# A nanobody interface on a bacteriophage head-tail adaptor protein

The target was a bacteriophage head-tail adaptor protein from the Rhizobium/Agrobacterium group, and the binder was a nanobody (VHH).

Target sequence: MRSGKLDALITLQVATNATQPDGAVISEWSDFAKVRAEIIESGTERFFRAYGATDEDLTVFRIRYVPGLLMAHRILFNEKRFRIEHLTEIRRKRGWEIRAVSI

Starting nanobody sequence: QVQLQESGGGLVQAGGSLRLSCAAAGRTSSIYYMGWFRQAPGKEREFVGTMPLSEGDTYYADSVKGRFIISRDNAKNTVYLQMNSLKPEDTAVYYCAASKGFSYEADLYDYWGQGTQVTVSS

In silico complex, binder last:
């Protein structure tokens, strides 16, 4: 991981579910980490599914290690929310490579 | 609110060791990380390391990894910075900091101590 290219500030968020008085369940998101990231890749990636192909905007973030990062978390960057599609841990707690799509 | 108090700074010869302490008081139930930053004259405040107040690993800047050890007294709201193999480049004001979440960035820590001077002579 090269610190000289970590120029994007991102927020990592975790959701908890809350049951409303009417029985509805909503997700409440809280910040649990804020780190600088290198943006490695940005663009459209094709997906193939049982029902057909779709295109989604994809951003790949590379960050220094953050404890407890999971697929269920999301990224806030430039006031946009990103769903995490894939996580790869770099060299035993050196960092993360995060493939994420805007939502 | 949370109050942080550093102690243990001073003058030490290169190659020597020094141990800093940081006591936390007040409404500490809302902080989850305590760590250390340092600032040399004319430079920006630099991350040194941070540890969770629950179970978990401690994280260090590359410049101090293997030489500095952050630890905590489980019976107290006190964290320590053991600084070994000190170099003149380690000369700085050292600050204790606390936050609700994990960060390498100083501006994301909510609470700060007053700082304690560490001077390493060659």

The site on the target comprised the strand segment D31, F32, A33, K34, V35 and R36, the further strand residues L9, R64 and R94, and the loop residues Y65, V66, P67 and K93. Numbering runs sequentially along each chain and follows no antibody scheme.

All structures and effects described here came from computation, and none was measured experimentally. Each design was made from the running best and compared with it.

## The CDR3 and CDR2 loops

The first design introduced F102R in CDR3. The starting nanobody could not be placed reliably on the target, so none of its residues, F102 included, had assignable contacts. The substitution was predicted to impair binding. The variant's placement was also uncertain, leaving no structural explanation for the cost of exchanging an aromatic ring for a positive charge.

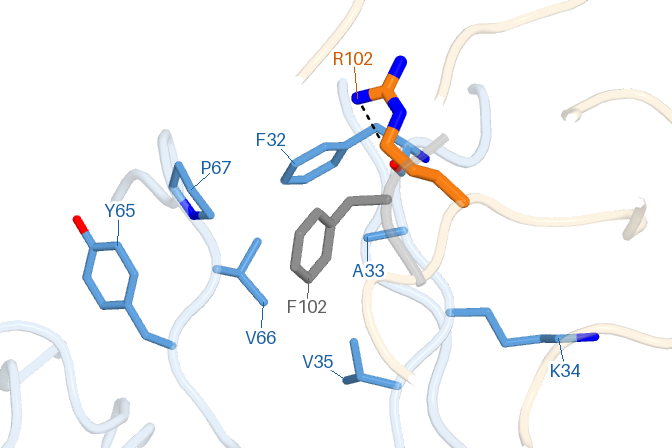
F102R is shown with target F32 to V35 and Y65 to P67, with the old side chain in gray, the new one in orange and target residues in blue. Here and below, any dashes link polar atoms that lie close in one sampled model; the discussion ignores those that don't recur across predictions.

G101K/S103R put long, basic side chains at two small CDR3 positions, neither with a known partner. Predicted affinity fell relative to the starting nanobody. No dependable binding mode emerged, and the effects of charge and bulk could not be separated.

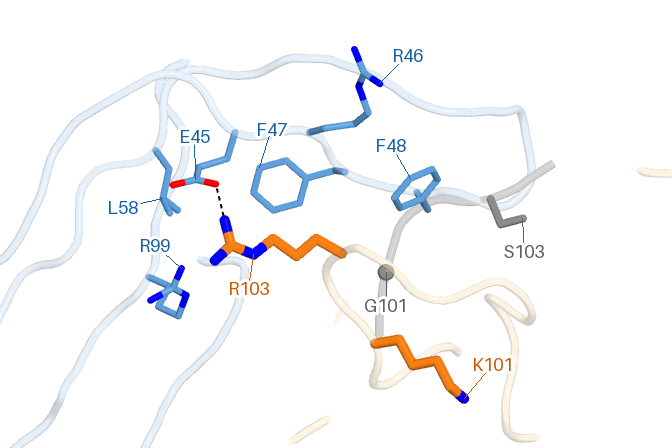
G101K/S103R is shown with target E45 to F48, L58 and R99, with the old binder laid onto the new pose.

F102P replaced the CDR3 phenylalanine, its contacts still undefined, with proline. This design was inferior by the score. Proline restricts the backbone and removes an amide hydrogen, either of which might have mattered, but the modelled complex was too uncertain to tell.

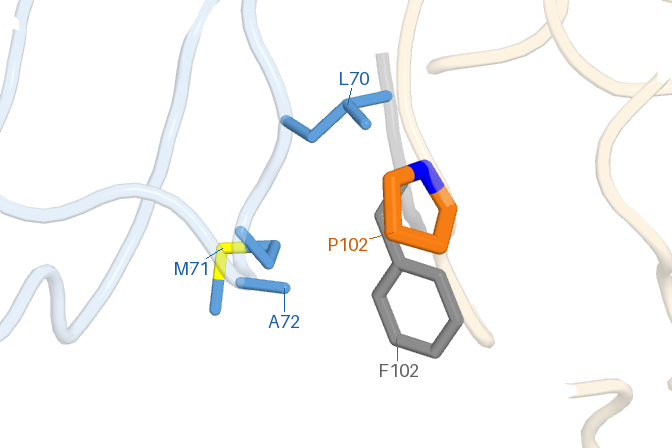
F102P is shown with target L70, M71 and A72, with the old binder superposed on the new pose.

Y104L exchanged another aromatic CDR3 residue of unknown role for an aliphatic one. The modelled interaction became weaker. The nanobody again lacked a settled position, so the loss could not be traced to a contact.

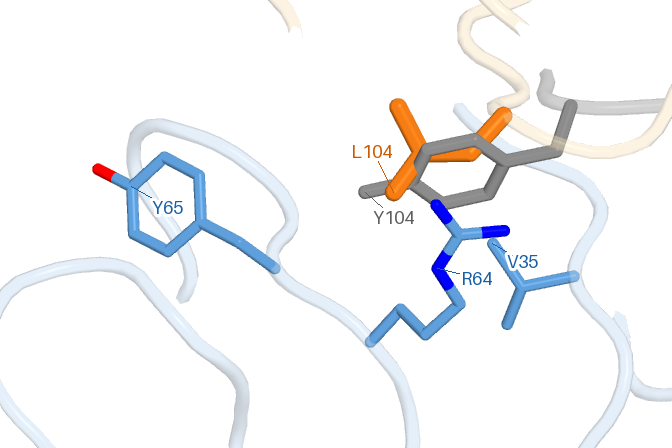
Y104L is shown beside target V35, R64 and Y65.

D57L/F102L placed leucine at an acidic CDR2 position and at the CDR3 phenylalanine, neither of which had established contacts. Predicted affinity fell, and the starting nanobody remained the running best. The variant gave no trustworthy structure from which to infer a cause.

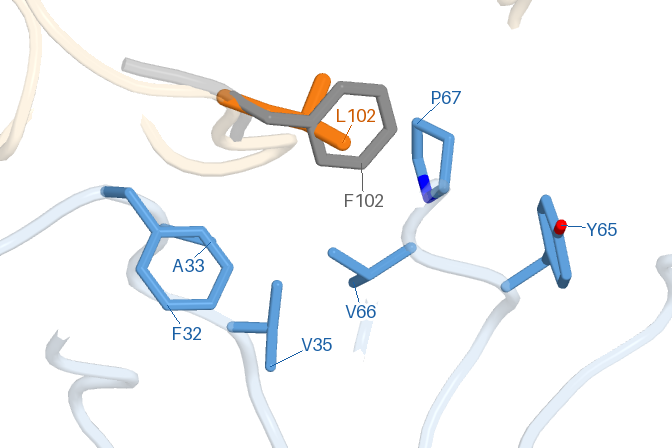
F102L is shown with target F32, A33, V35 and Y65 to P67.

D107E/L108V lengthened an acidic side chain and shortened a hydrophobic one farther along CDR3, where the original partners were likewise unknown. The pair was predicted to improve binding greatly and was carried forward. The nanobody now adopted a well-defined pose, in which its E107 formed a salt bridge with target R36 and its V108 lay against target K34. The extra methylene of glutamate may have brought the carboxylate within reach of the arginine, while the compact valine may have fitted the hydrocarbon stem of the lysine. Neither substitution was tested alone, so the gain belonged to the pair.

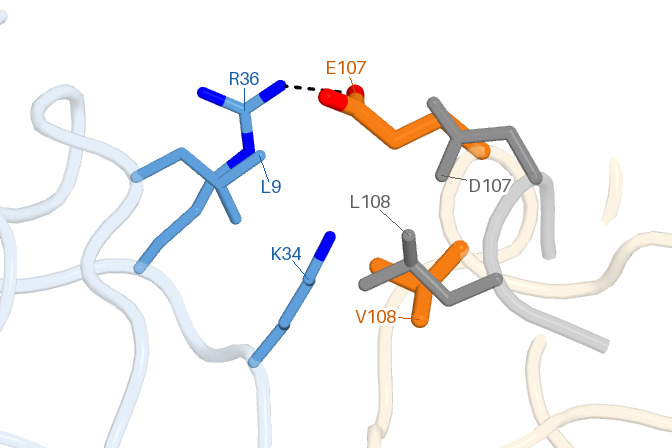
D107E/L108V is shown with target L9, K34 and R36.

## CDR1 and the surface around target R64 and Y65

Y104L was next made in the new running best. Here binder Y104 rested against target V35, R64 and Y65 and formed a hydrogen bond to the Y65 backbone. Predicted affinity fell sharply, and the complex lost its defined geometry. Leucine retained hydrophobic character, so the position probably required something more specific to tyrosine, such as its flat ring or the reach of its hydroxyl.

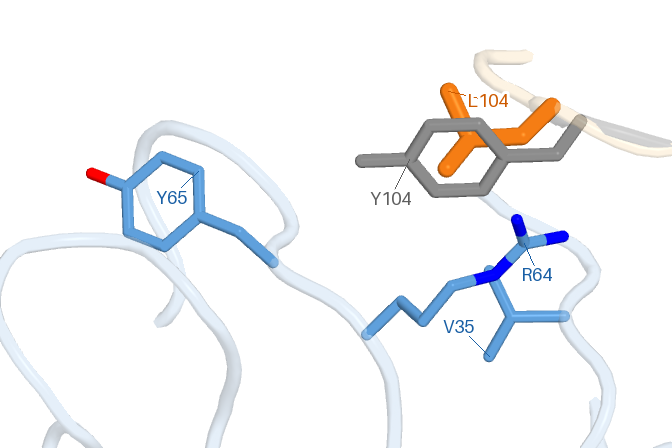
Target V35, R64 and Y65 are drawn around the Y104L substitution.

Y32S removed an aromatic ring from CDR1, at a position that made no persistent contact with the target. The design was superior by the score and became the running best. The serine made no lasting contact either, so direct interactions did not explain the gain. An indirect effect on the conformation of the binder's loops was possible.

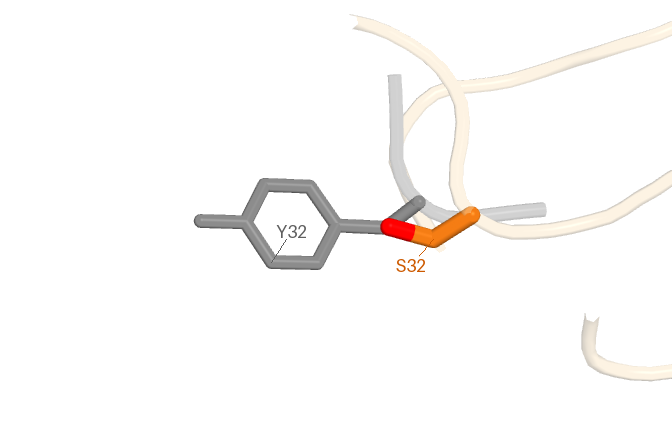
Y32S is shown with no target residue near enough to be drawn.

Y33L/Y104R altered tyrosines in CDR1 and CDR3. Binder Y33 had no stable target partner, whereas Y104 now lay against target R64 and Y65 and retained its hydrogen bond to the Y65 backbone. The modelled interaction became much weaker, and the binder could no longer be positioned with confidence. An arginine beside target R64 could have been repelled, although a contribution from Y33L could not be excluded.

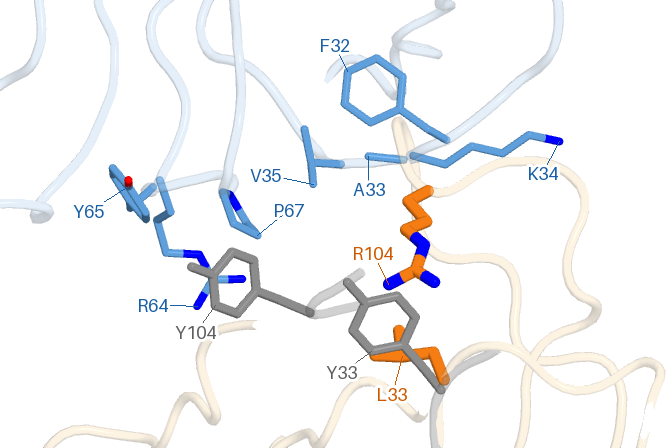
Y33L/Y104R is laid onto the earlier design's pose, with target F32 to V35, R64, Y65 and P67.

Y59N/Y104G replaced two tyrosines that met the same target loop: Y59 of CDR2 touched target Y65 and P67, and Y104 engaged target R64 and Y65. The combination was predicted to impair binding severely. No reliable pose remained. Glycine left no side chain to fill the space at position 104, a plausible cause given the earlier leucine result, but this design did not separate the substitutions.

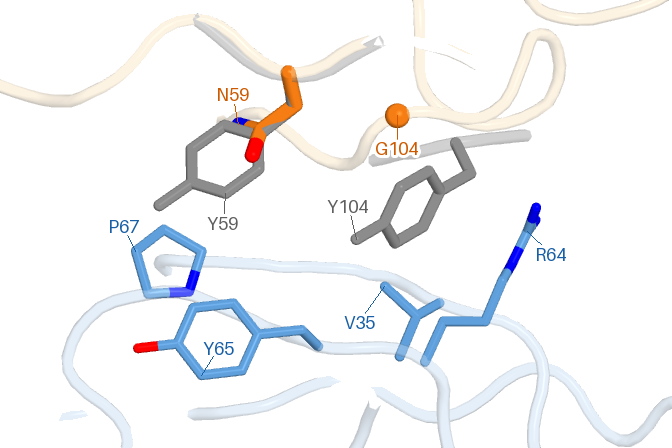
Y59N/Y104G is superposed on the earlier design's pose, with target V35, R64, Y65 and P67.

Y104R was then made alone, again replacing the ring that lay against target R64 and Y65. It was far inferior by the score. This time the model could be interpreted: the arginine kept a hydrogen bond to the target Y65 backbone and touched R64, but it lost the packing against Y65 and brought its positive charge close to that of R64. The hydrogen bond was evidently insufficient. Loss of the tyrosine's fit, here probably compounded by repulsion, was consistent with every replacement at this position.

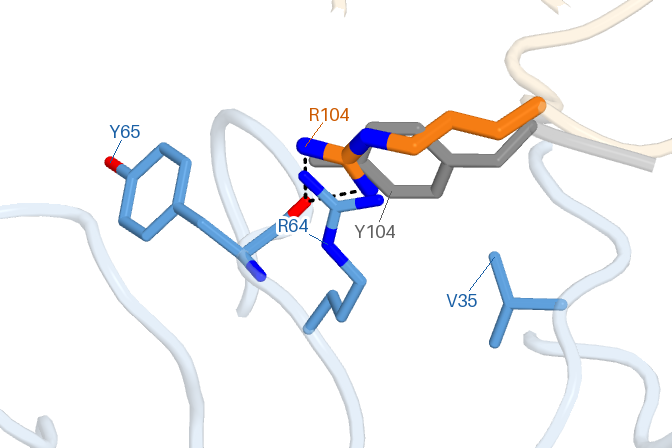
Y104R is shown with target V35, R64 and Y65.

F102Y/Y104V added a hydroxyl to one CDR3 ring and replaced another with a short, branched side chain. Binder F102 had made main-chain hydrogen bonds with the backbone of target F32 and K34, as neighbouring strands do, while nestling against A33, V66 and P67. Y104 had held its contacts with target R64 and Y65. Predicted affinity dropped steeply, and the binding mode became uncertain. Valine probably could not span the space left by tyrosine, and a hydroxyl may have suited the nonpolar surroundings of position 102 poorly, but their separate costs were unknown.

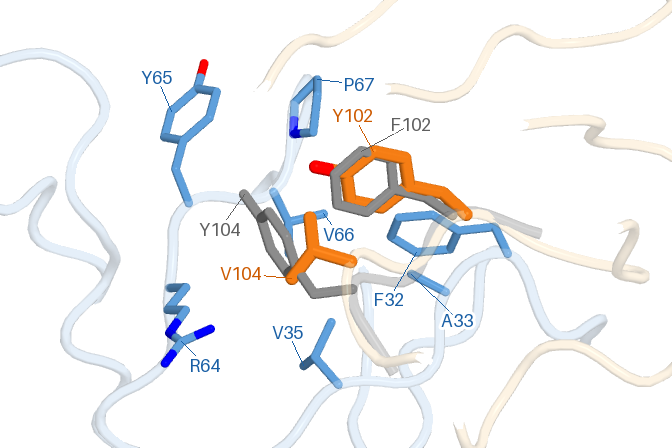
F102Y/Y104V is shown with target F32, A33, V35 and R64 to P67.

## The target strand from D31 to R36

M34I/G101V combined a CDR1 substitution with one in CDR3. Binder M34 had no sustained contact with the target, and G101 only grazed target F32. Predicted affinity rose, and both substitutions joined the running best. I34 also lacked a steady partner, but V101 packed along target D31, F32, A33 and K34, and binder Y104 regained contact with target V35. Valine plausibly covered strand surface that glycine had left open, while also limiting the loop's flexibility. An indirect contribution from M34I remained possible, because the two were not tested separately.

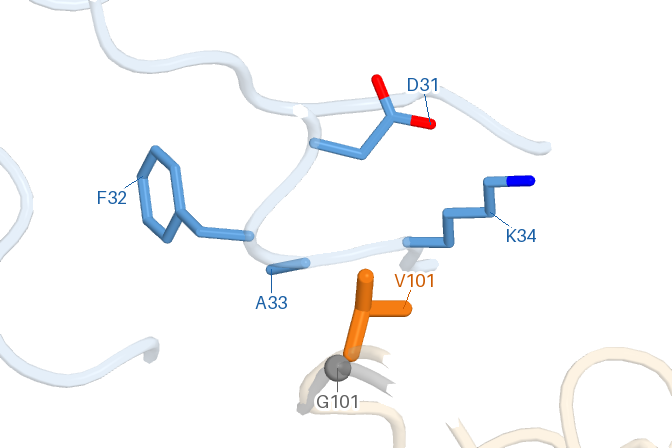
G101V is shown alongside target D31, F32, A33 and K34.

S103D introduced a carboxylate where the CDR3 serine had formed a hydrogen bond to the backbone of target K34. The modelled interaction weakened greatly, and the nanobody no longer had a convincing placement. Aspartate is larger than serine and costly to strip of water, so it was probably difficult to accommodate so close to the target's main chain.

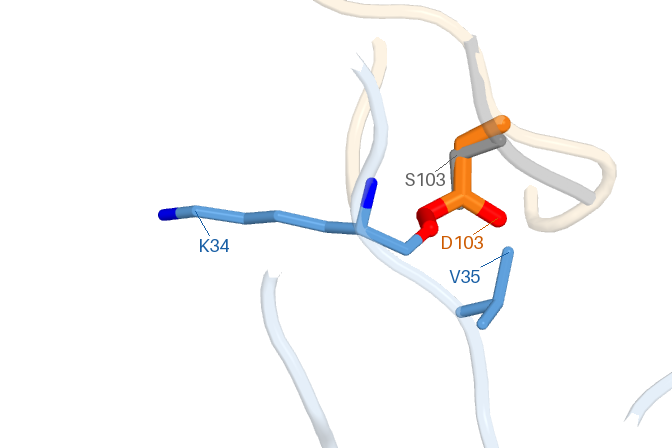
S103D is shown next to target K34 and V35.

V101L/S103V enlarged both the valine lying along target D31 to K34 and the serine bonded to the K34 backbone. This design was far inferior to the running best by the score. L101 reached the same target residues as the valine had, whereas V103 made only marginal contact with K34 and lacked the hydrogen bond. Binder E105 also lost its salt bridge with target R36. The added bulk may have shifted CDR3 against the strand, although either substitution could have been responsible.

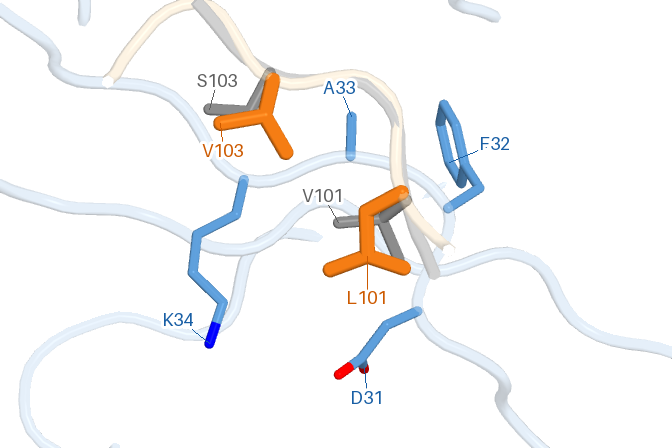
V101L/S103V is shown with target D31 to K34.

## CDR2 and CDR3 at target Y65, P67 and K34

Y59N/S103G shrank the CDR2 residue resting on target Y65 and P67 and removed the serine side chain bonded to the target K34 backbone. Predicted affinity was essentially unchanged, and the running best was retained. N59 and G103 only brushed those same partners, and the salt bridge between binder E105 and target R36 was again absent. Unless the substitutions offset each other, these interactions contributed little. The result also suggested that the preceding two designs had suffered more from added bulk or charge than from loss of the serine's hydrogen bond.

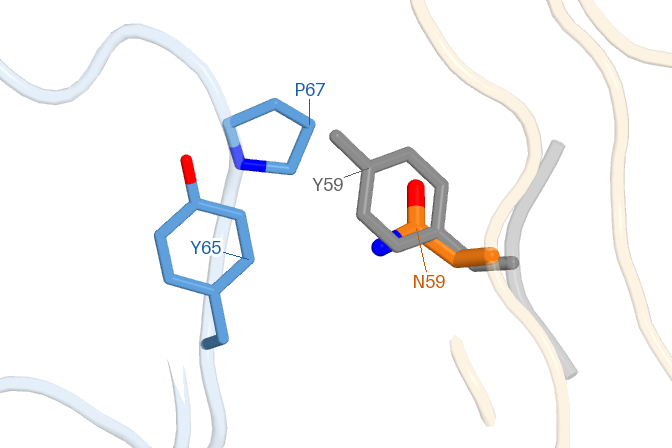
Y59N is shown with target Y65 and P67.

Y59L/V108K put leucine in place of the tyrosine touching target Y65 and P67, and lysine in place of the valine touching target K34. The pair was predicted to impair binding greatly and was not kept. The variant could not be placed reliably. Since a design lacking the Y59 ring had been tolerated, repulsion between the new lysine and target K34 seemed the likelier cause, though a poor fit of L59 was not ruled out.

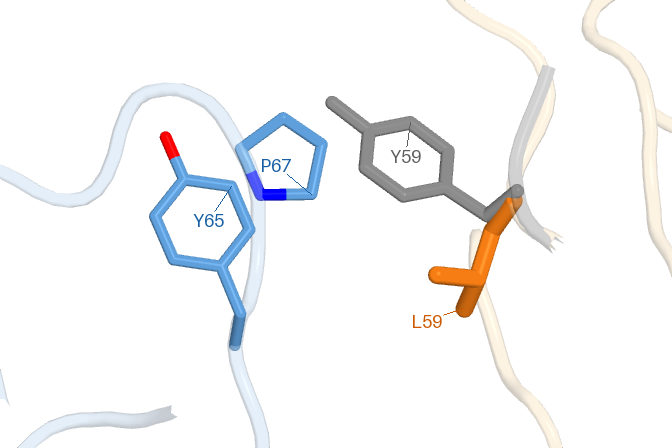
Y59L is laid onto the earlier design's pose, with target Y65 and P67.

## The whole interface

The best design overall carried Y32S/M34I/G101V/D107E/L108V. It was far superior to the starting nanobody by the score, and its interface was predicted with confidence.

Final nanobody sequence: QVQLQESGGGLVQAGGSLRLSCAAAGRTSSISYIGWFRQAPGKEREFVGTMPLSEGDTYYADSVKGRFIISRDNAKNTVYLQMNSLKPEDTAVYYCAASKVFSYEAEVYDYWGQGTQVTVSS

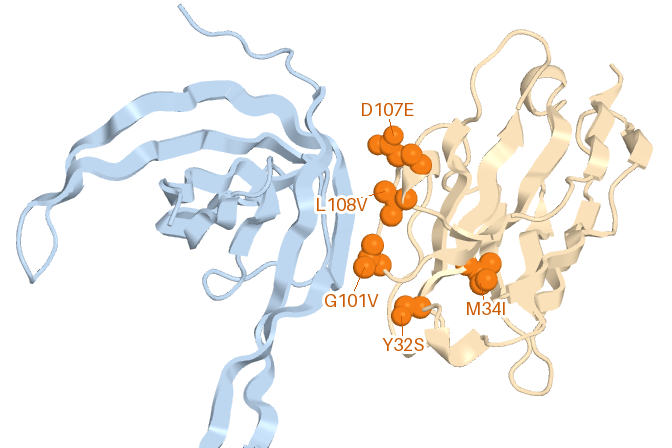
The final complex is shown with the target in pale blue, the binder in pale orange and the side chains that differ from the start as orange spheres.

The predictions favored a binder that laid CDR3 along the target strand from D31 to R36 and extended aromatic side chains toward the adjoining loop. At binder position 102, phenylalanine combined backbone pairing with nonpolar packing against target A33, V66 and P67. At position 104, tyrosine fitted against target V35, R64 and Y65 and bonded to the Y65 backbone. Around these rings, the preferred residues were a compact hydrophobic valine at 101 and a small, uncharged residue at 103.

Toward the target's basic residues, the predictions favored acidic or compact nonpolar partners. Glutamate at 107 and valine at 108, introduced together, met target R36 and K34. Binder E105 also paired with R36, although that bridge appeared dispensable, and framework D62 formed a salt bridge with target R94 that no substitution tested. The packing of binder Y59 on the target loop seemed secondary. In CDR1, serine at 32 was preferred without a steady contact, and isoleucine at 34 was retained alongside V101.

The predictions disfavored replacing F102 or Y104, and they disfavored designs with a larger or charged residue at 103. They also argued against positive charge facing target R64 and, less certainly, K34.